Q: A phenylalanine on a strand of this bacterial single-stranded DNA-binding protein lies against two helices of an 83-residue minibinder. Here is the target: MINRVFLLGNLGSDPKIKYTRDGLIMVVLRLATNEFIRQNGSYKKITDWHTVLAFGKLAEFCSNHLKKGDRIFVEGKLRSSTFEFDNKIIKASSVVARAIKIIPRSAQKEEFSYIETQRDGLELSKNGVVSEEFPHAEIESEEEEIFDIF

The binder starts as: DSERAMTLMALLFPMVFRLEDAIREGKDPKKAAALKNRTERILERNYLIPKNPEVANLEPQSMEETIKQAFEIHEQLQAILNQ

Modelled complex:
Amino acid sequence: MINRVFLLGNLGSDPKIKYTRDGLIMVVLRLATNEFIRQNGSYKKITDWHTVLAFGKLAEFCSNHLKKGDRIFVEGKLRSSTFEFDNKIIKASSVVARAIKIIPRSAQKEEFSYIETQRDGLELSKNGVVSEEFPHAEIESEEEEIFDIF
Amino acid sequence: DSERAMTLMALLFPMVFRLEDAIREGKDPKKAAALKNRTERILERNYLIPKNPEVANLEPQSMEETIKQAFEIHEQLQAILNQ
């Protein structure tokens, strides 16, 4: 049986850092993935939000190196839970990370050779430069204002 | 213990994120902030304190009570989001 999830996306917030009672570090990441679909000759962006959990050394890495806006690759496994109370149900899913890699801005630029889409409010550092651009022909890099989408 | 932590984070943190969104979007931000603080206290009670093992003497809630509180928060969150 196989349970593996692979995500390539951008952090919507700084990592949330927590500790268990016995001192294990844990991190919660809110990760956005975008998909562009073609409808009626135009493109629509669909954004999915993922909750990514990391523990131990991986959580330490996240807490020391990640910030809002960073582009990361995640390998992990899907965890699903169902909660019931008073005839009501909450379903929750998360990805328990096994590996996380930061995608440097130079590699992102090579993929689509266009810059700028999420620099606002984000620091630009030469290490792990925060920006995401998709292939220019397929992605509306200026849509953050007009589509504001989601 | 890690299983409990994963379960609670998977249940509570999506609500924290949506409450942060509501505050940012101006959807009843005062109520959303109070509800976010309540959610974070549940997390702290159960295990989640910033690098401070002295709180290890706090007694954790039962999972049943924690889930009950999460449902209460979830309903109030939905009310905020549906305004």

How do they meet?

A: That residue is the target's F83, touched by binder helices 1 and 4. Helix 1 also lies across the target's M26, V28 and L53, near the basic K16, R30 and R79. All structures and binding changes here come from computation, not experiment.

Q: True or false: A10R+K68L would cost the binder some of its binding.

A: True, a large loss is predicted. The binder's A10, in helix 1, grazes the target's A92 and S94, while K68, in helix 4, rests on target F85. The variant has no reliable pose. Arginine may be too big for alanine's space, but neither substitution is tested alone.

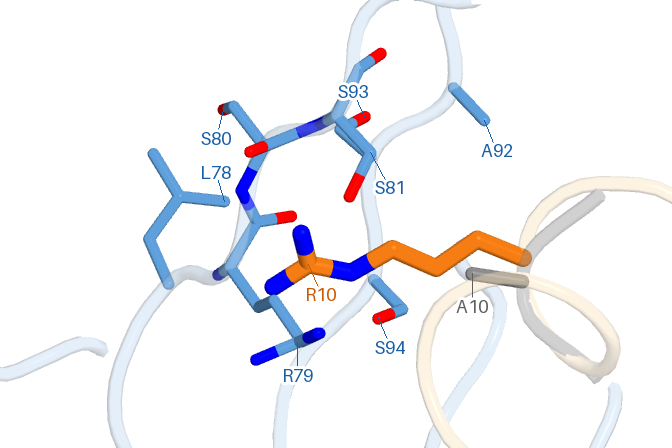
A10R near target R79, A92 and S94, with the variant laid onto the earlier pose, the old side chain gray, the new one orange and target residues blue. These views use one predicted model apiece and draw its polar contacts as dashes; the text goes by what most predictions agree on, which may be fewer bonds.

Q: Rate A5G+Y47R as positive, negative or null for affinity.

A: Negative, most likely, by prediction. A5 in helix 1 and Y47 in helix 2 both lean on the target's M26, and neither replacement keeps a steady contact. Removing nonpolar cover from methionine may be the cost, and glycine can also loosen a helix.

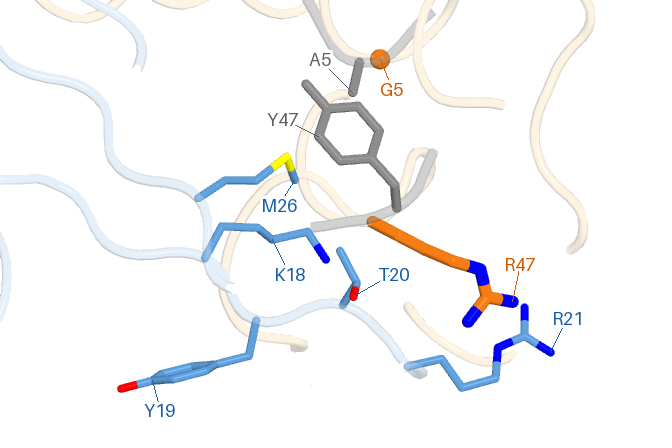
Y47R and A5G near target Y19, R21 and M26.

Q: Is the F13Y+I67T version a better binder than the running best?

A: No, they are modelled as on par, so the starting design stays. In helix 1, tyrosine covers the target's K16, K18 and V28 as phenylalanine does. In helix 4, threonine still reaches target F83.

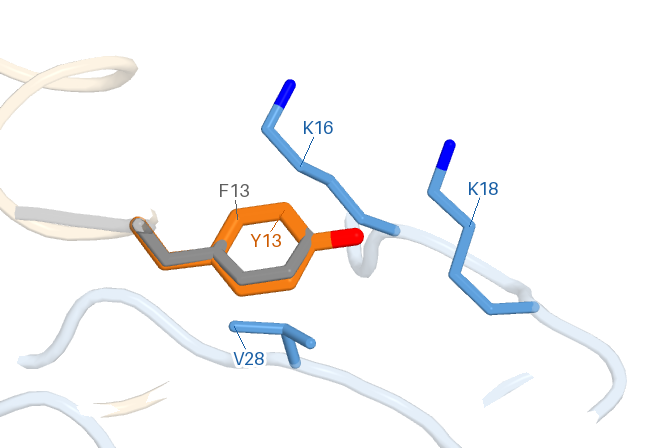
F13Y beside target K16, K18 and V28, with the old binder laid onto the new pose.

Q: Is the effect of D21E+L48D positive, negative or null?

A: Negative, in the prediction. Either acid at helix 1 position 21 pairs with the target's R30. Loop residue 48 trades packing against target K18 for a salt bridge, and an exposed charge pair may be a poor replacement for leucine's nonpolar contact.

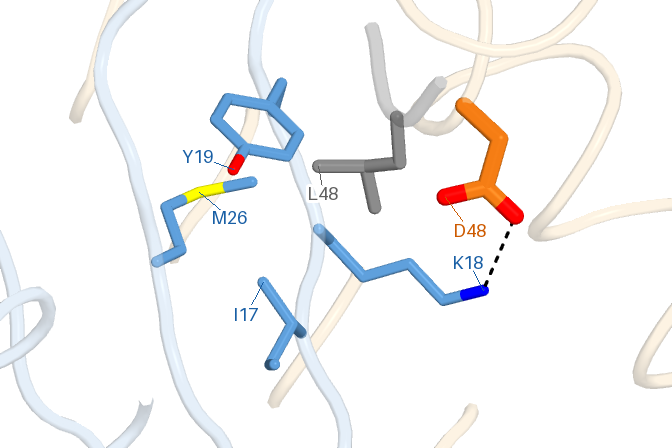
L48D beside target K18, Y19 and M26.

Q: What is the net effect of F17L+I49K?

A: A predicted net loss. In helix 1, leucine keeps the ring's contacts with the target's K16, V28 and R30 and adds T51. Loop residue 49, previously just brushing target Y19, now packs and forms a backbone hydrogen bond there. Binder M9 loses target M26, but the contacts give no clear explanation.

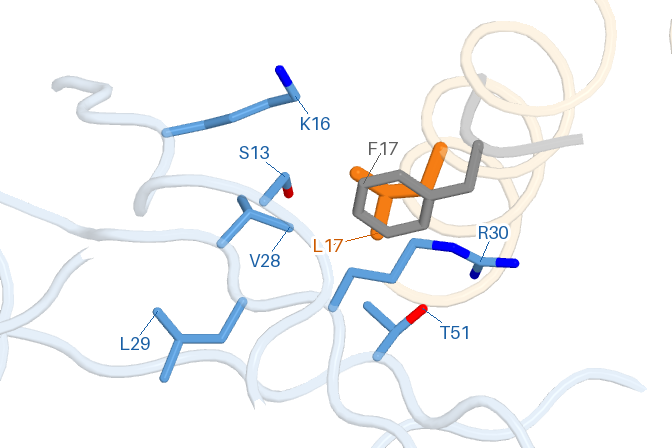
F17L among target K16, V28, R30 and T51.

Q: If P50L+F71S were the only difference, would binding remain the same?

A: No, it is expected to fall sharply, and no dependable pose emerges. Loop residue P50 hardly meets the target's Y19, whereas F71 in helix 4 nestles among F83, F85, I90 and their neighbours. Serine probably cannot fill that hydrophobic patch, though losing proline's rigidity may contribute.

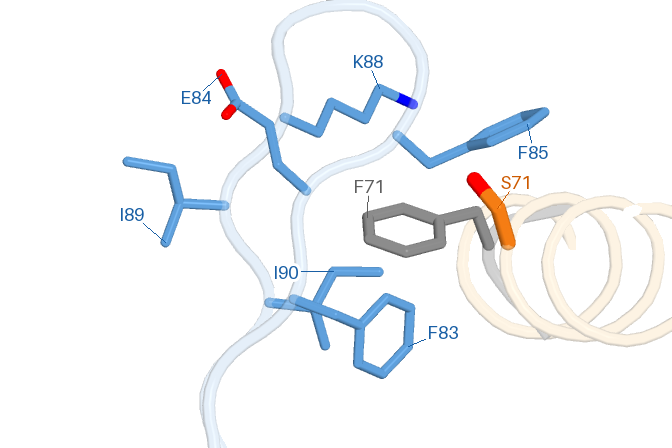
F71S near target F83, F85, K88 and I90.

Q: True or false: E59P+H74Y would cost some binding.

A: False; predicted binding is retained, without a gain. Loop residue 59 gives up a marginal touch on the target's R21. In helix 4, tyrosine replaces histidine against target I90, where either ring seems adequate.

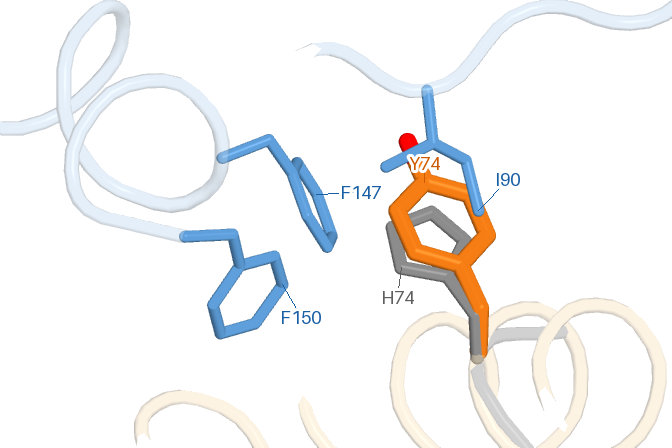
H74Y with target I90, F147 and F150.

Q: How does Y47F+N52D rate for affinity?

A: Positive, most likely: the predicted gain makes it the running best. Without its hydroxyl, residue 47 exchanges packing on the target's M26 for a backbone-to-backbone hydrogen bond with R21. Loop residue 52 has no steady contact in either form. A better seating of helix 2 is plausible, but the credit belongs to the pair.

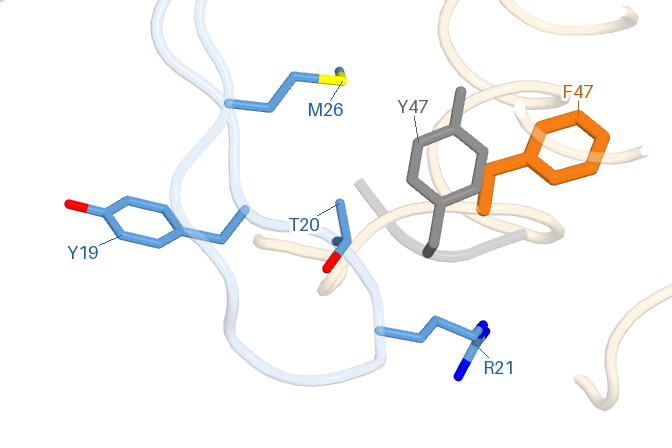
Y47F near target T20, R21 and M26.

Q: Is R18V+I67Y a better binder than the running best?

A: No, it is predicted to be far poorer. Position 18, in helix 1, only skims the target's R30 either way, and tyrosine at 67 still meets target F83. The contacts do not explain the drop, though a bulky ring might crowd the binder's helices.

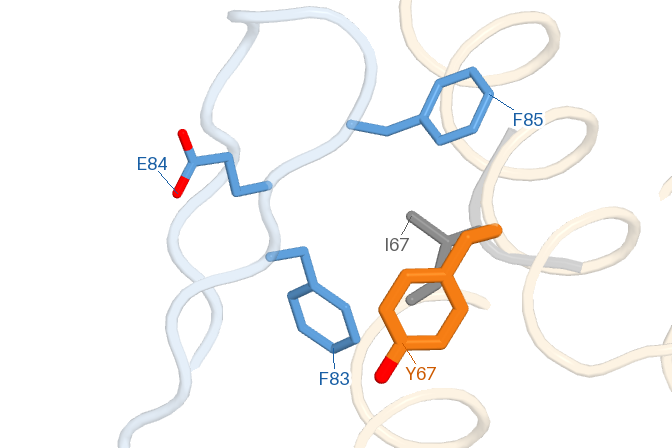
I67Y beside target F83, E84 and F85.

Q: Is the effect of F17S+E44D positive, negative or null?

A: Strongly negative, as computed. Serine at 17 keeps the target's R30 but loses K16 and V28. Residue 44, in helix 2, goes from a faint touch on target R21 to a hydrogen bond involving backbone. Uncovering V28 is a likely cost, and the earlier loss with leucine hints that the ring itself matters.

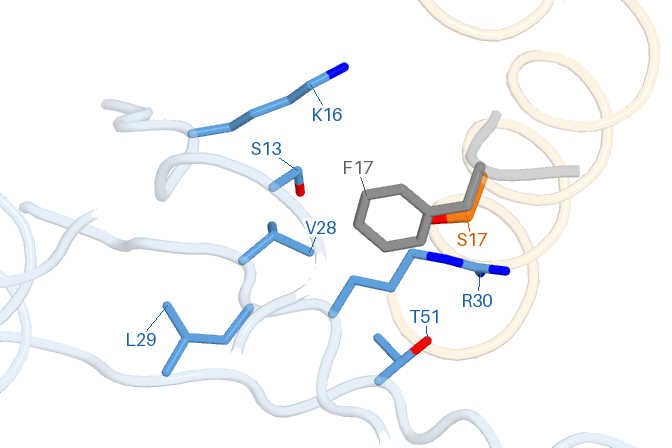
F17S near target K16, V28 and R30.

Q: What is the net effect of M6L+D21E?

A: A predicted net gain, and both are carried forward. Leucine in helix 1 keeps methionine's contact with the target's F55, and glutamate keeps the bridge to R30. Binder P14 and M15 now reach the target's tail at F150 and I149, which may help. D21E also appeared in a weaker design, casting suspicion on its partner there, L48D.

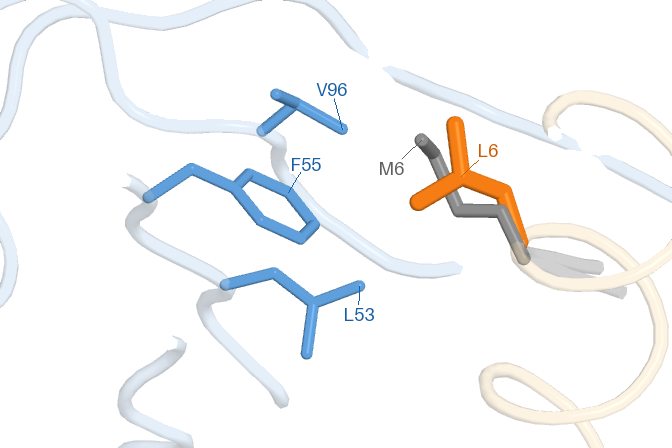
M6L beside target L53, F55 and V96.

Q: With T7V+P14D as the only difference, would binding remain the same?

A: No, it is predicted to increase, giving a new running best. In helix 1, threonine at 7 touches the target's F83, while valine also fits against R79, S80, S81 and A92. Position 14 leaves the target's tail for a salt bridge with R30. Closer packing, charge pairing and removing a mid-helix proline could each contribute.

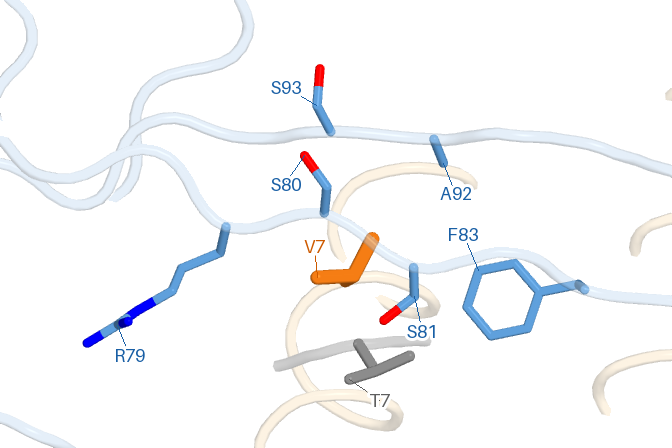
T7V among target R79, S81, F83 and A92.

Q: True or false: E3V+I49R would cost some binding.

A: False; modelled binding holds level. Near the start of helix 1, valine keeps glutamate's packing on the target's R79 and adds F147. Arginine at 49 loses target R21 but retains the hydrogen bond with Y19, which needs only backbone atoms.

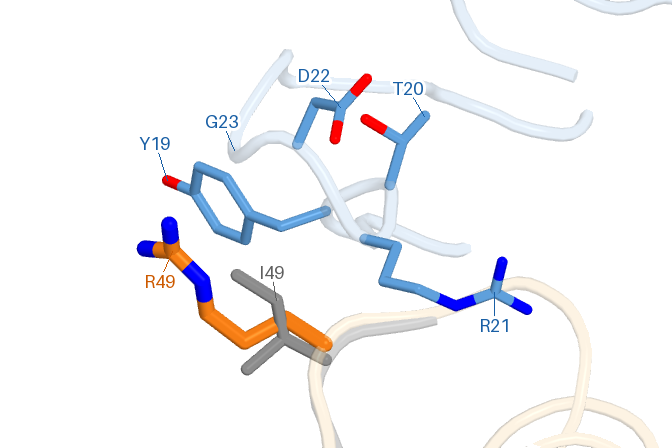
I49R near target Y19, T20 and R21.

Q: Rate E21A+F71L for affinity.

A: Null, most likely, by prediction. Alanine drops a bridge to the target's R30, perhaps affordable with binder D14 nearby. Leucine at 71 keeps all the ring's partners except target I89. Set against the serine design, this suggests that hydrophobic bulk matters more here than aromaticity.

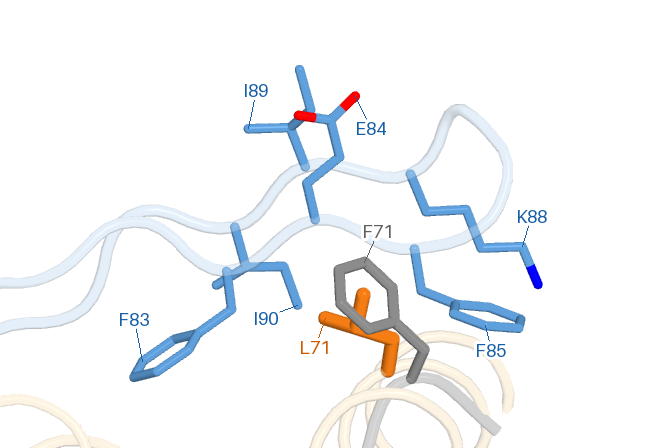
F71L among target F83, F85, K88 and I90.

Q: Is I49Q+I67L a better binder than the running best?

A: No, they are predicted to be on par. Glutamine preserves isoleucine's packing on the target's Y19 and R21, along with the backbone bond. Leucine at 67 stays on target F83, consistent with a position that accepts modestly sized side chains.

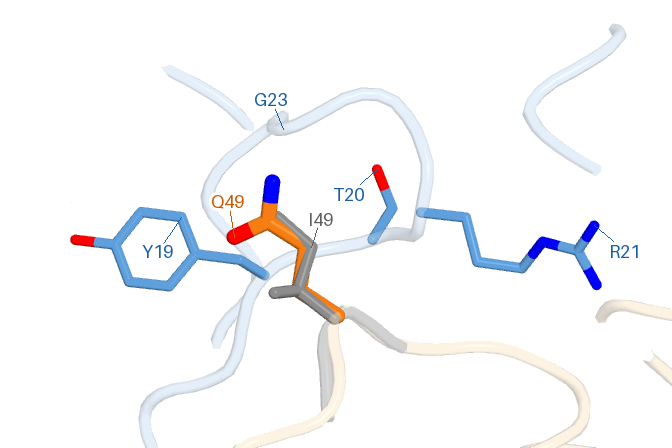
I49Q beside target Y19, T20 and R21.

Q: Is the effect of V7W+E75W positive, negative or null?

A: Negative, according to the prediction. Tryptophan at 7 loses the target's S80 and A92, and binder R4 loses its hydrogen bond to the backbone of target T82, suggesting the ring displaces helix 1. In helix 4, position 75 swaps a salt bridge with target K88 for packing.

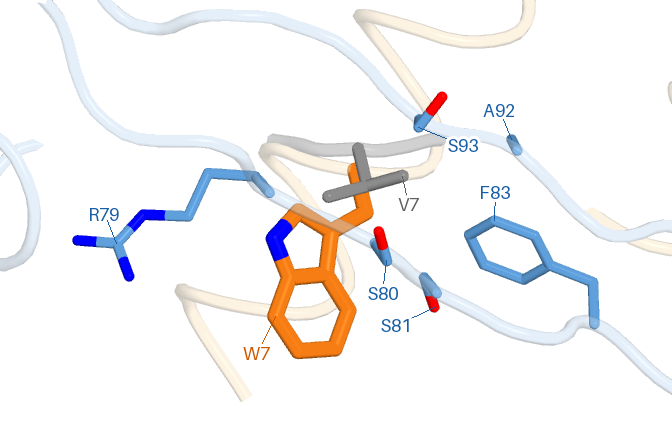
V7W near target R79, S81, F83 and A92.

Q: What is the net effect of L6M+V7T?

A: No net effect is predicted. Methionine keeps the target's L53, F55 and F150, trading R79 and V96 for I146. Threonine keeps all of valine's partners except R79. Both restore starting residues, so the earlier gains may owe something to the accompanying substitutions.

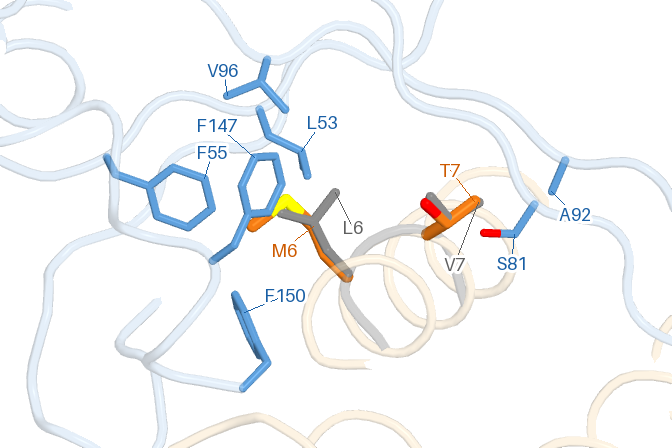
L6M and V7T near target L53, F55, S81 and A92.

Q: If M9V+L48N were the only difference, would binding remain the same?

A: No, it is expected to decrease. In helix 1, the shorter valine loses the target's M26 and L53, keeping only F150. Asparagine at 48 exchanges packing on target K18 for a backbone bond with Y19. Either loss could matter, and this is the second weaker design with a polar residue at 48.

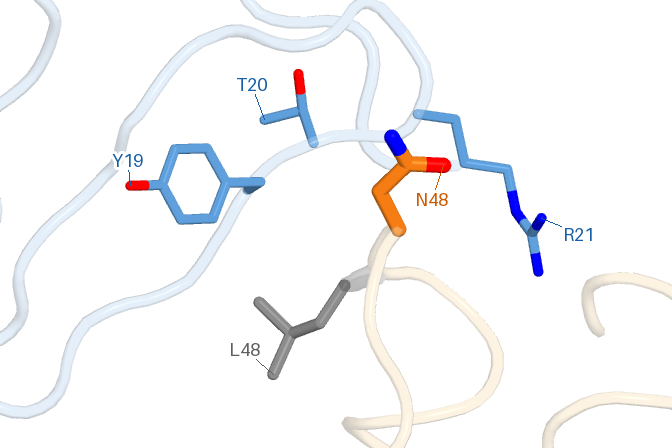
L48N near target Y19, T20 and R21, with the old binder laid onto the new pose.

Q: True or false: D14W+E75K would cost some binding.

A: False; binding is predicted to be retained. Tryptophan only grazes the target's R30 and T51, and lysine at 75 has no lasting contact. Both salt bridges, to target R30 and K88, therefore seem dispensable here. Tolerance of tryptophan hints that leaving proline behind matters more at 14 than charge.

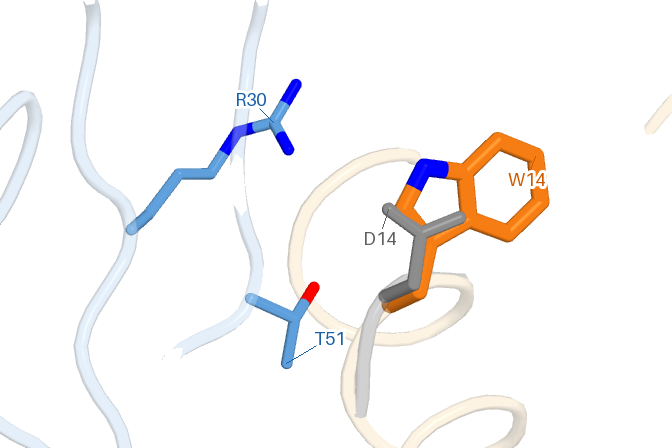
D14W beside target R30 and T51.

Q: Which design is best overall?

A: The one carrying M6L+T7V+P14D+D21E+Y47F+N52D, with a confidently modelled interface and far better predicted binding than the start. Its sequence is: DSERALVLMALLFDMVFRLEEAIREGKDPKKAAALKNRTERILERNFLIPKDPEVANLEPQSMEETIKQAFEIHEQLQAILNQ

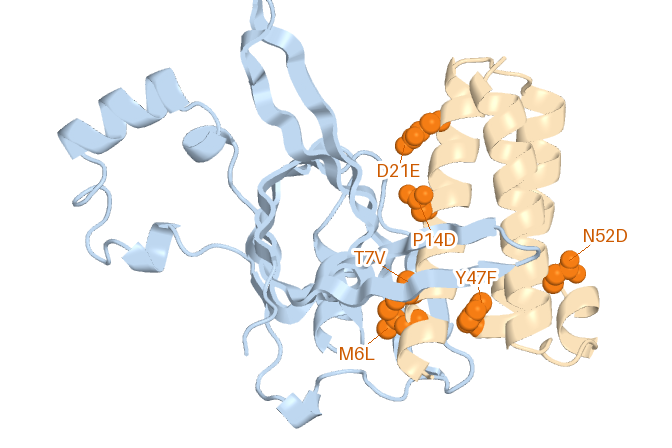
The final complex, with the target pale blue, the binder pale orange and side chains that differ from the start as orange spheres.

Q: What does this target want from a binder?

A: The predictions favor nonpolar cover of its strands, though paired substitutions make each assignment an inference. Helix 1 does best with leucine or methionine at 6 against the target's L53 and F55, valine or threonine at 7 near S81 and A92, methionine at 9 over M26, and aromatic rings at 13 and 17 around V28. Helix 4 needs a sizeable hydrophobic residue at 71 among target F83, F85 and I90. Between them, the best design has F47 and residue 49 bonding through backbone to target R21 and Y19, with L48 on K18.

Acids facing the target's R30 and K88 fit, but no single one of those bridges appears essential. The predictions argue against bulky residues at binder positions 7, 10 and 67, serine at 17 or 71, and short polar residues at 48.